A tryptophan on a short helix set the scene, offering its broad ring beside a stretch of helix and loop. It belonged to our target, a bacterial plasmid maintenance system killer protein, and the binder facing it was a nanobody.

The target sequence: MEVQYEHKKLKKLCTDEREMKKKRSDIAGKLRLRIKALETAKSVGELSTHDPLGEWHQLSADRDGQWAGKLSGNYRLVIRPHDATEPWNSVTVTVIEIDDYH

The starting nanobody: QWQLVESGGGLVQAGGSLRLSCTASGFTGIIAIMGWYRQTAGNEREWVALINFLLFPSYADSVKGRFTISRDNAKNTVYLQMNSLKPEDTAVYYCTAGILRPNGYIDRYWGQGTPVTVSS

Modelled complex:
């Protein structure tokens, strides 16, 4: 899929392996895997099958539906699918944040 | 021919419980996502709960903590346990199934809908 980023800082963290390992060594390996899955999946709906260890699922109200993939027991990668009519078939996503979820 | 067969709706008093079921049959491919949407008159269908084939659930904020979705892959059946029901949960509840196609896209299918009425 086409992967966009909410902020330049987040883009650098998610796409620059050196930055990733320096700032978030705790999740660096999983973060790389989740981003690779986003880049290689054909649609949002494929993510669960394409990257089963990501535990991809929908998070928010259905209008703008956010999705998350697992980074650790405490952190998840949050994305926004671009197709509001059929979010499962979105081919473009925006990475919004790395969320601490307890 | 494919089917989504829904059951379990009805009338219940506020604070009560209902359990919805939906069985999928006649589909080819992976049923990647199953779940429930609901609709009130004059509004769009809204997400309630979804569960993937790896049994990972997700919920709308309005039902989180009150509703529980589960899925039996051997029976291709999804269940929605609705507890602590409120009048605002009154809607027609639609089973949905997303079928993963070889091109990586999801084809979405809908059940006929099951009315749920929660009286005060």
């Amino acid at each position: 899929m086409e992967v966009q980023y909410e902020h330049k800082k987040l883009k650098k963290l998610c796409t620059d392996e050196r930055e990733m390992k320096k700032k978030r060594s705790d999740i660096a390996g999983k973060l790389r895997l989740r981003i690779k899955a986003l880049e290689t999946a054909k649609s949002v709906g494929e993510l669960s099958t394409h990257d089963p260890l990501g535990e991809w699922h929908q998070l928010s109200a259905d209008r703008d539906g956010q999705w998350a993939g697992k980074l650790s027991g405490n952190y998840r990668l949050v994305i926004r699918p671009h197709d509001a009519t059929e979010p499962w078939n979105s081919v473009t996503v925006t990475v919004i944040e790395i969320d601490d979820y307890h | 021919q494919w089917q989504l067969v829904e059951s379990g709706g009805g009338l219940v008093q506020a604070g009560g419980s209902l359990r919805l079921s939906c069985t999928a049959s006649g589909f080819t491919g992976i049923i990647a996502i199953m779940g429930w949407y609901r609709q009130t008159a004059g509004n769009e269908r809204e997400w309630v709960a979804l569960i993937n084939f790896l049994l990972f659930p997700s919920y709308a904020d309005s039902v989180k903590g009150r509703f529980t979705i589960s899925r039996d892959n051997a029976k291709n059946t999804v269940y929605l346990q609705m507890n602590s029901l409120k009048p605002e949960d009154t809607a027609v509840y639609y089973c949905t199934a997303g079928i993963l196609r070889p091109n990586g896209y999801i084809d979405r299918y809908w059940g006929q809908g099951t009315p749920v009425t929660v009286s005060s």

Every structure and binding change here was predicted by computer, and none was measured. Numbering runs sequentially along each chain, with no antibody scheme. Each step edited the template, meaning the best nanobody so far.

## Step 1: Position 98

Gly98→Arg in the binder was expected to lower affinity sharply. This CDR3 glycine had only grazed target Trp88, and with arginine no reliable complex emerged. Presumably there was too little room for a long, charged side chain.

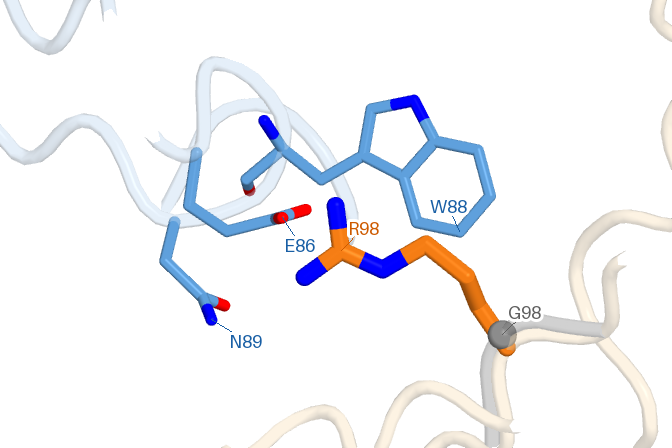
Gly98→Arg laid onto the template's pose, with the old residue gray, the new one orange, and target Glu86, Trp88 and Asn89 blue. Throughout, dashed lines are the polar contacts of just the one model drawn; the discussion ignores those that don't recur across predictions.

## Step 2: Position 108

Predicted binding after Arg108→Gln: about unchanged, so the template stayed. In CDR3, arginine had formed a salt bridge with target Glu86 and leaned against Trp88. Glutamine kept only the tryptophan contact, which suggested that the salt bridge was dispensable.

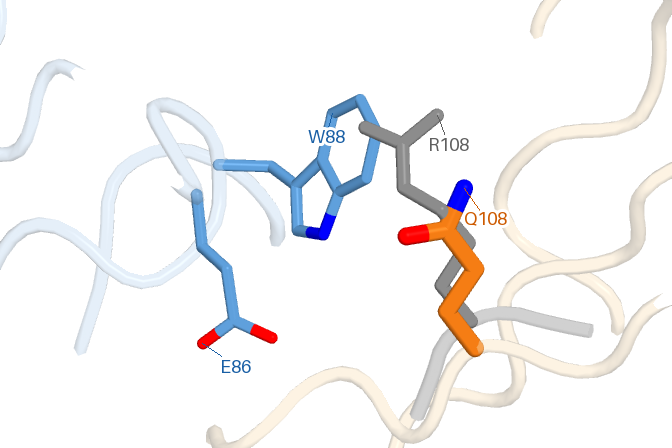
Arg108→Gln beside target Glu86 and Trp88.

## Step 3: Position 52

Asn52→Asp seemed to hurt modelled binding badly. This CDR2 asparagine had hydrogen-bonded to target Ser48 and the backbone of Trp56, whereas the variant could not be placed with confidence. Aspartate is similar in shape but adds charge and lacks the amide's hydrogen-bond donor, which probably mattered here.

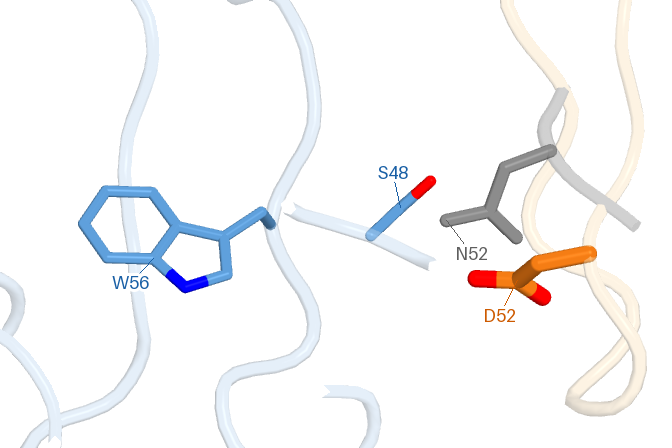
Asn52→Asp with target Ser48 and Trp56.

## Step 4: Positions 50, 56 and 104

Leu50→Val/Phe56→Pro/Gly104→Ile was expected to lower affinity greatly. In CDR2, Leu50 had rested on target Trp88, and Phe56 on target Glu55 and His57. In CDR3, the Gly104 backbone had hydrogen-bonded to target Ser43. No convincing arrangement survived, and the blame could not be assigned to one edit.

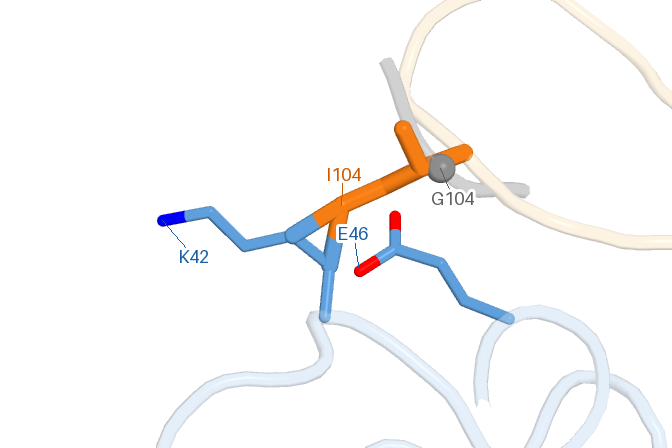
Gly104→Ile near target Lys42 and Glu46.

## Step 5: Position 56

Computed binding after Phe56→Asn: much reduced. The ring had lain against target Glu55 and His57, and without it the binder had no dependable placement. A small amide probably could not replace that broad, nonpolar face.

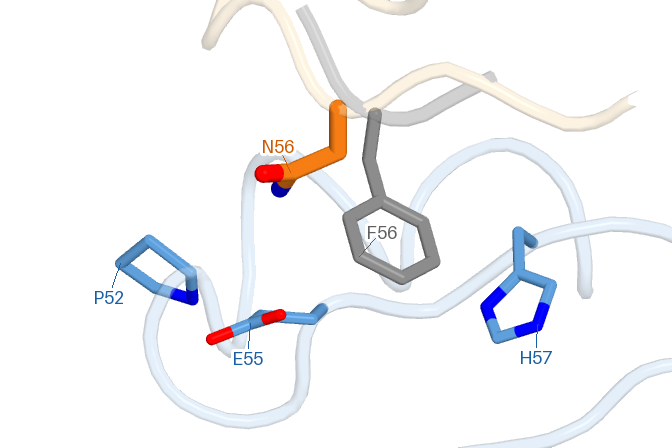
Phe56→Asn with target Pro52, Glu55 and His57.

## Step 6: Position 56

Phe56→Ser seemed to hurt predicted binding severely. Serine offered still less surface to target Glu55 and His57, and again no trustworthy complex formed. Both substitutions pointed toward a need for bulk, perhaps specifically an aromatic ring.

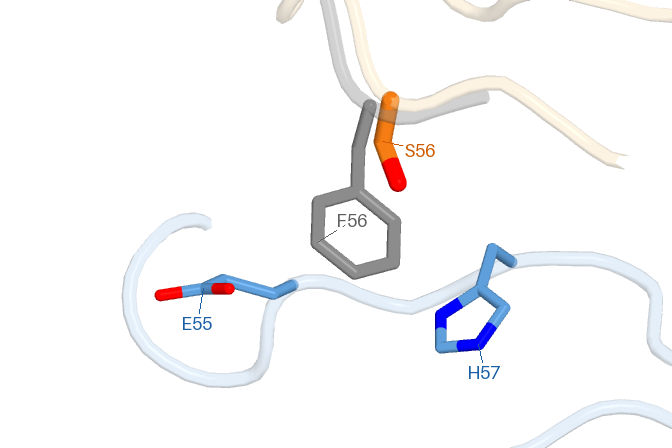
Phe56→Ser beside target Glu55 and His57.

## Step 7: Position 108

Arg108→Lys was expected to lower affinity. Arginine's contacts with target Glu86 and Trp88 gave way to an uncertain binding geometry. Since neutral glutamine had been tolerated, a flat end group may have suited the tryptophan's neighborhood better than positive charge alone.

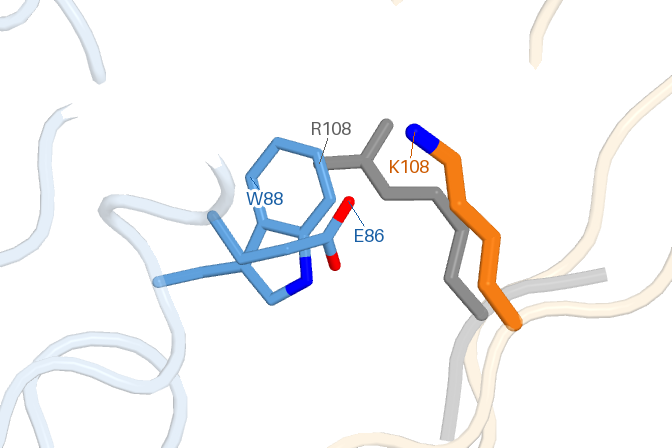
Arg108→Lys with target Glu86 and Trp88.

## Step 8: Positions 52, 104 and 106

Modelled binding after Asn52→Tyr/Gly104→Glu/Ile106→Leu: greatly reduced, with no credible complex. All three original residues had made hydrogen bonds, that of CDR3's Ile106 running from its backbone to target Asn89. Its side chain had also nestled against target Gly45 and Trp88. Crowding was plausible, but the edits' effects could not be separated.

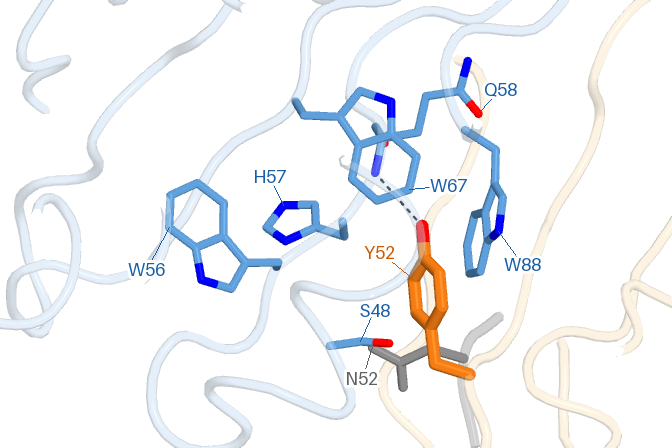
Asn52→Tyr among target Ser48, Trp56, His57, Gln58, Trp67 and Trp88.

## Step 9: Position 103

Asn103→Ser seemed to help predicted binding, and this variant became the template. Both residues merely brushed target Lys42 from CDR3, so the local contacts did not explain the gain. Elsewhere, binder Ile30 met target Thr49 and binder Leu54 met target Ser48, while framework Trp47 let go of target Leu59.

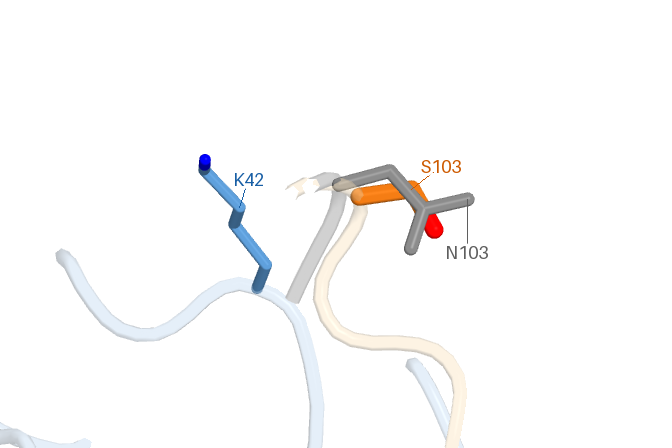
Asn103→Ser beside target Lys42.

## Step 10: Position 108

Arg108→Gln, now alongside Ser103, was expected to leave affinity about intact and was not kept. In this template, arginine rested on target Trp88 without a salt bridge, and glutamine did the same.

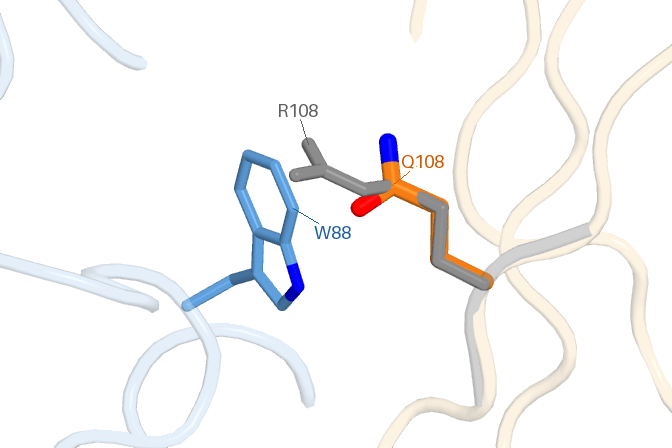
Arg108→Gln next to target Trp88.

## Step 11: Positions 33, 53 and 58

Predicted binding after Ile33→Met/Phe53→Ile/Ser58→Thr: greatly improved, and all three edits entered the template. In CDR1, methionine reached target Trp88, where isoleucine by then had no consistent contact. In CDR2, position 53 stayed peripheral, skimming target Thr49 and now Ser48.

Threonine kept serine's hydrogen bond to the backbone of target Gln58 and added packing against Gln58, Ser60 and Ala61. Binder Leu54 also gained target Glu55, while binder Trp47 lost target Ser60. Methionine's reach and threonine's extra methyl may have filled gaps, but no edit was tested alone.

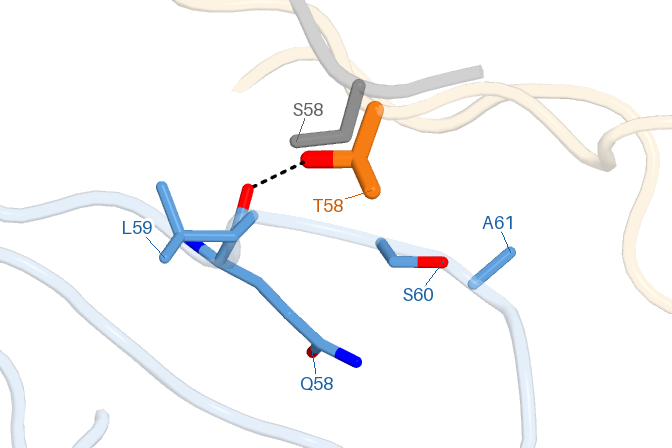
Ser58→Thr along target Gln58, Leu59, Ser60 and Ala61.

## Step 12: Position 105

Tyr105→Ser seemed to hurt computed binding. The CDR3 tyrosine had pressed against target Asn89, which serine scarcely reached. Other contacts shifted too, with binder Leu54 leaving target Pro52 and binder Arg108 leaving target Trp88. The ring may have helped seat the loop.

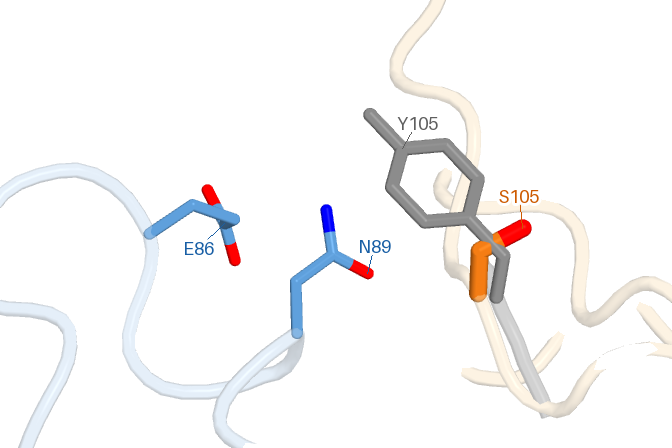
Tyr105→Ser near target Glu86 and Asn89.

## Step 13: Position 106

Ile106→His was expected to lower affinity steeply. Isoleucine had fitted against target Gly45 and Trp88 while its backbone bonded to Asn89, but histidine left the complex poorly defined. A flat, polar ring probably made a poor match for that nonpolar niche.

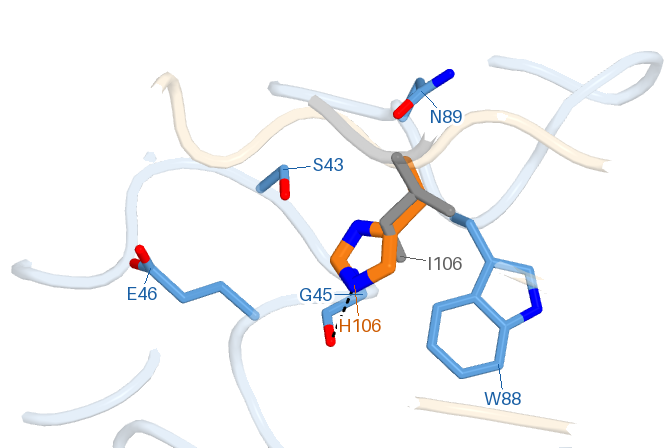
Ile106→His among target Ser43, Gly45, Glu46, Trp88 and Asn89.

## Step 14: Positions 53, 59 and 104

Modelled binding after Ile53→Gln/Tyr59→Leu/Gly104→His: much reduced. The two CDR2 positions touched the target only lightly, before and after. Histidine kept the backbone bond to target Ser43, packed against Lys42 and Glu46, and hydrogen-bonded to Glu46.

However, binder Pro102 lost its backbone bond to target Lys42, and binder Leu54 and Arg108 lost target Glu55 and Trp88, respectively. The new contacts apparently did not repay those costs, though no single edit could be blamed.

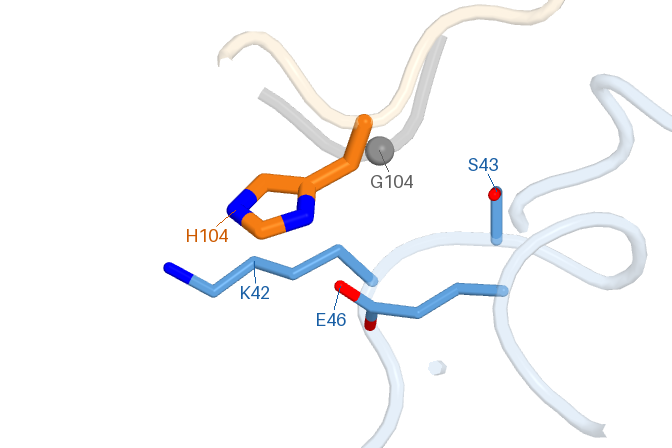
Gly104→His with target Lys42, Ser43 and Glu46.

## Step 15: Position 102

Pro102→Gly seemed to hurt predicted binding. The backbone hydrogen bond to target Lys42 survived, although binder Arg108 slipped off target Trp88. Proline restricts a backbone and glycine frees it, so a looser CDR3 was a plausible cause.

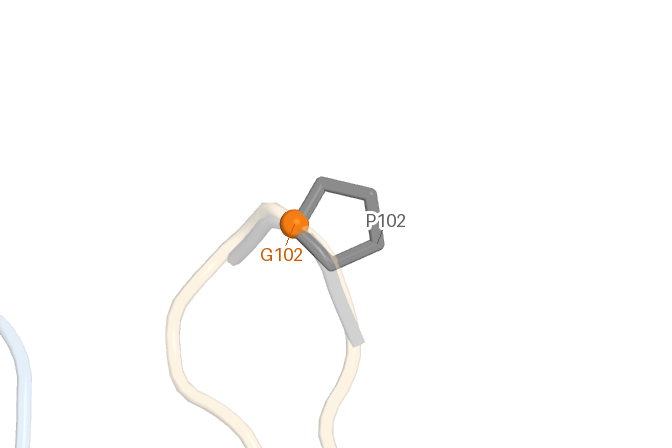
Pro102→Gly, with no target residue near enough to draw.

## Step 16: Position 104

Gly104→Glu was expected to lower affinity drastically. Glycine had bonded through its backbone to target Ser43, whereas this variant found no reliable fit. Every variant with a side chain here had fared badly, hinting at limited space or a backbone shape that favored glycine. Repulsion from target Glu46 may have added to the cost.

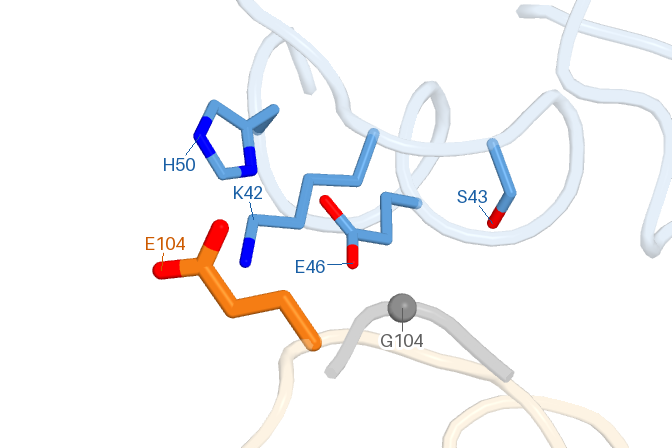
Gly104→Glu near target Lys42, Ser43, Glu46 and His50.

## Step 17: Position 108

Arg108→Gln seemed to help modelled binding this time, and it was kept. Arginine had lain against target Trp88, while glutamine only grazed Glu86 and Trp88, so the contacts did not account for the improvement. Having twice been neutral, the edit apparently depended on the surrounding sequence.

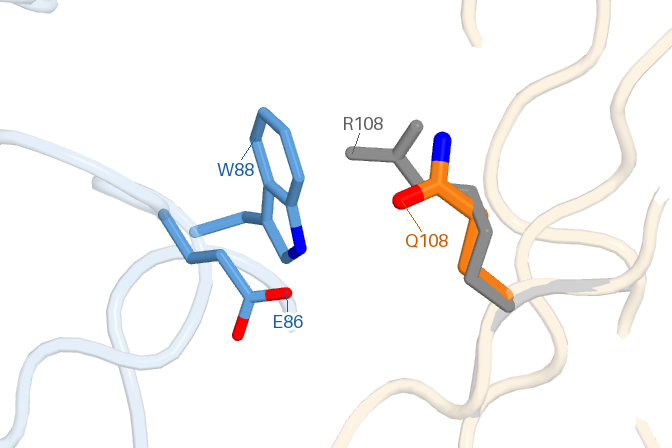
Arg108→Gln with target Glu86 and Trp88.

## What this target wanted

The best design carried Ile33→Met/Phe53→Ile/Ser58→Thr/Asn103→Ser/Arg108→Gln. Its interface was confidently modelled, and its predicted binding was far better than the starting nanobody's.

Its sequence: QWQLVESGGGLVQAGGSLRLSCTASGFTGIIAMMGWYRQTAGNEREWVALINILLFPTYADSVKGRFTISRDNAKNTVYLQMNSLKPEDTAVYYCTAGILRPSGYIDQYWGQGTPVTVSS

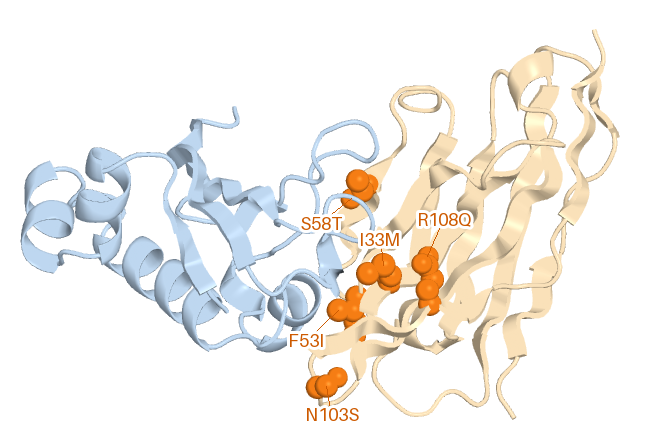
The final complex, with the target pale blue, the binder pale orange, and side chains differing from the start as orange spheres.

So what did the predictions favor? Around target Trp88, they favored nonpolar cover from binder Met33, Trp47 and Ile106. Along the target loop from Glu55 to Ala61, they favored a large ring at binder position 56, flanked by neutral side chains that hydrogen-bonded to the target backbone: Asn52 and, as part of a joint edit, Thr58.

In CDR3, they favored backbone hydrogen bonds from Pro102, Gly104 and Ile106 to target Lys42, Ser43 and Asn89, respectively, with the binder's Tyr105 ring alongside. Serine was preferred at 103, and glutamine at 108 only in the last background.

The binder changes they disfavored were arginine at 98, aspartate at 52, small polar residues at 56 or 105, glycine at 102, histidine at 106, lysine at 108, and glutamate, or probably any bulky residue, at 104.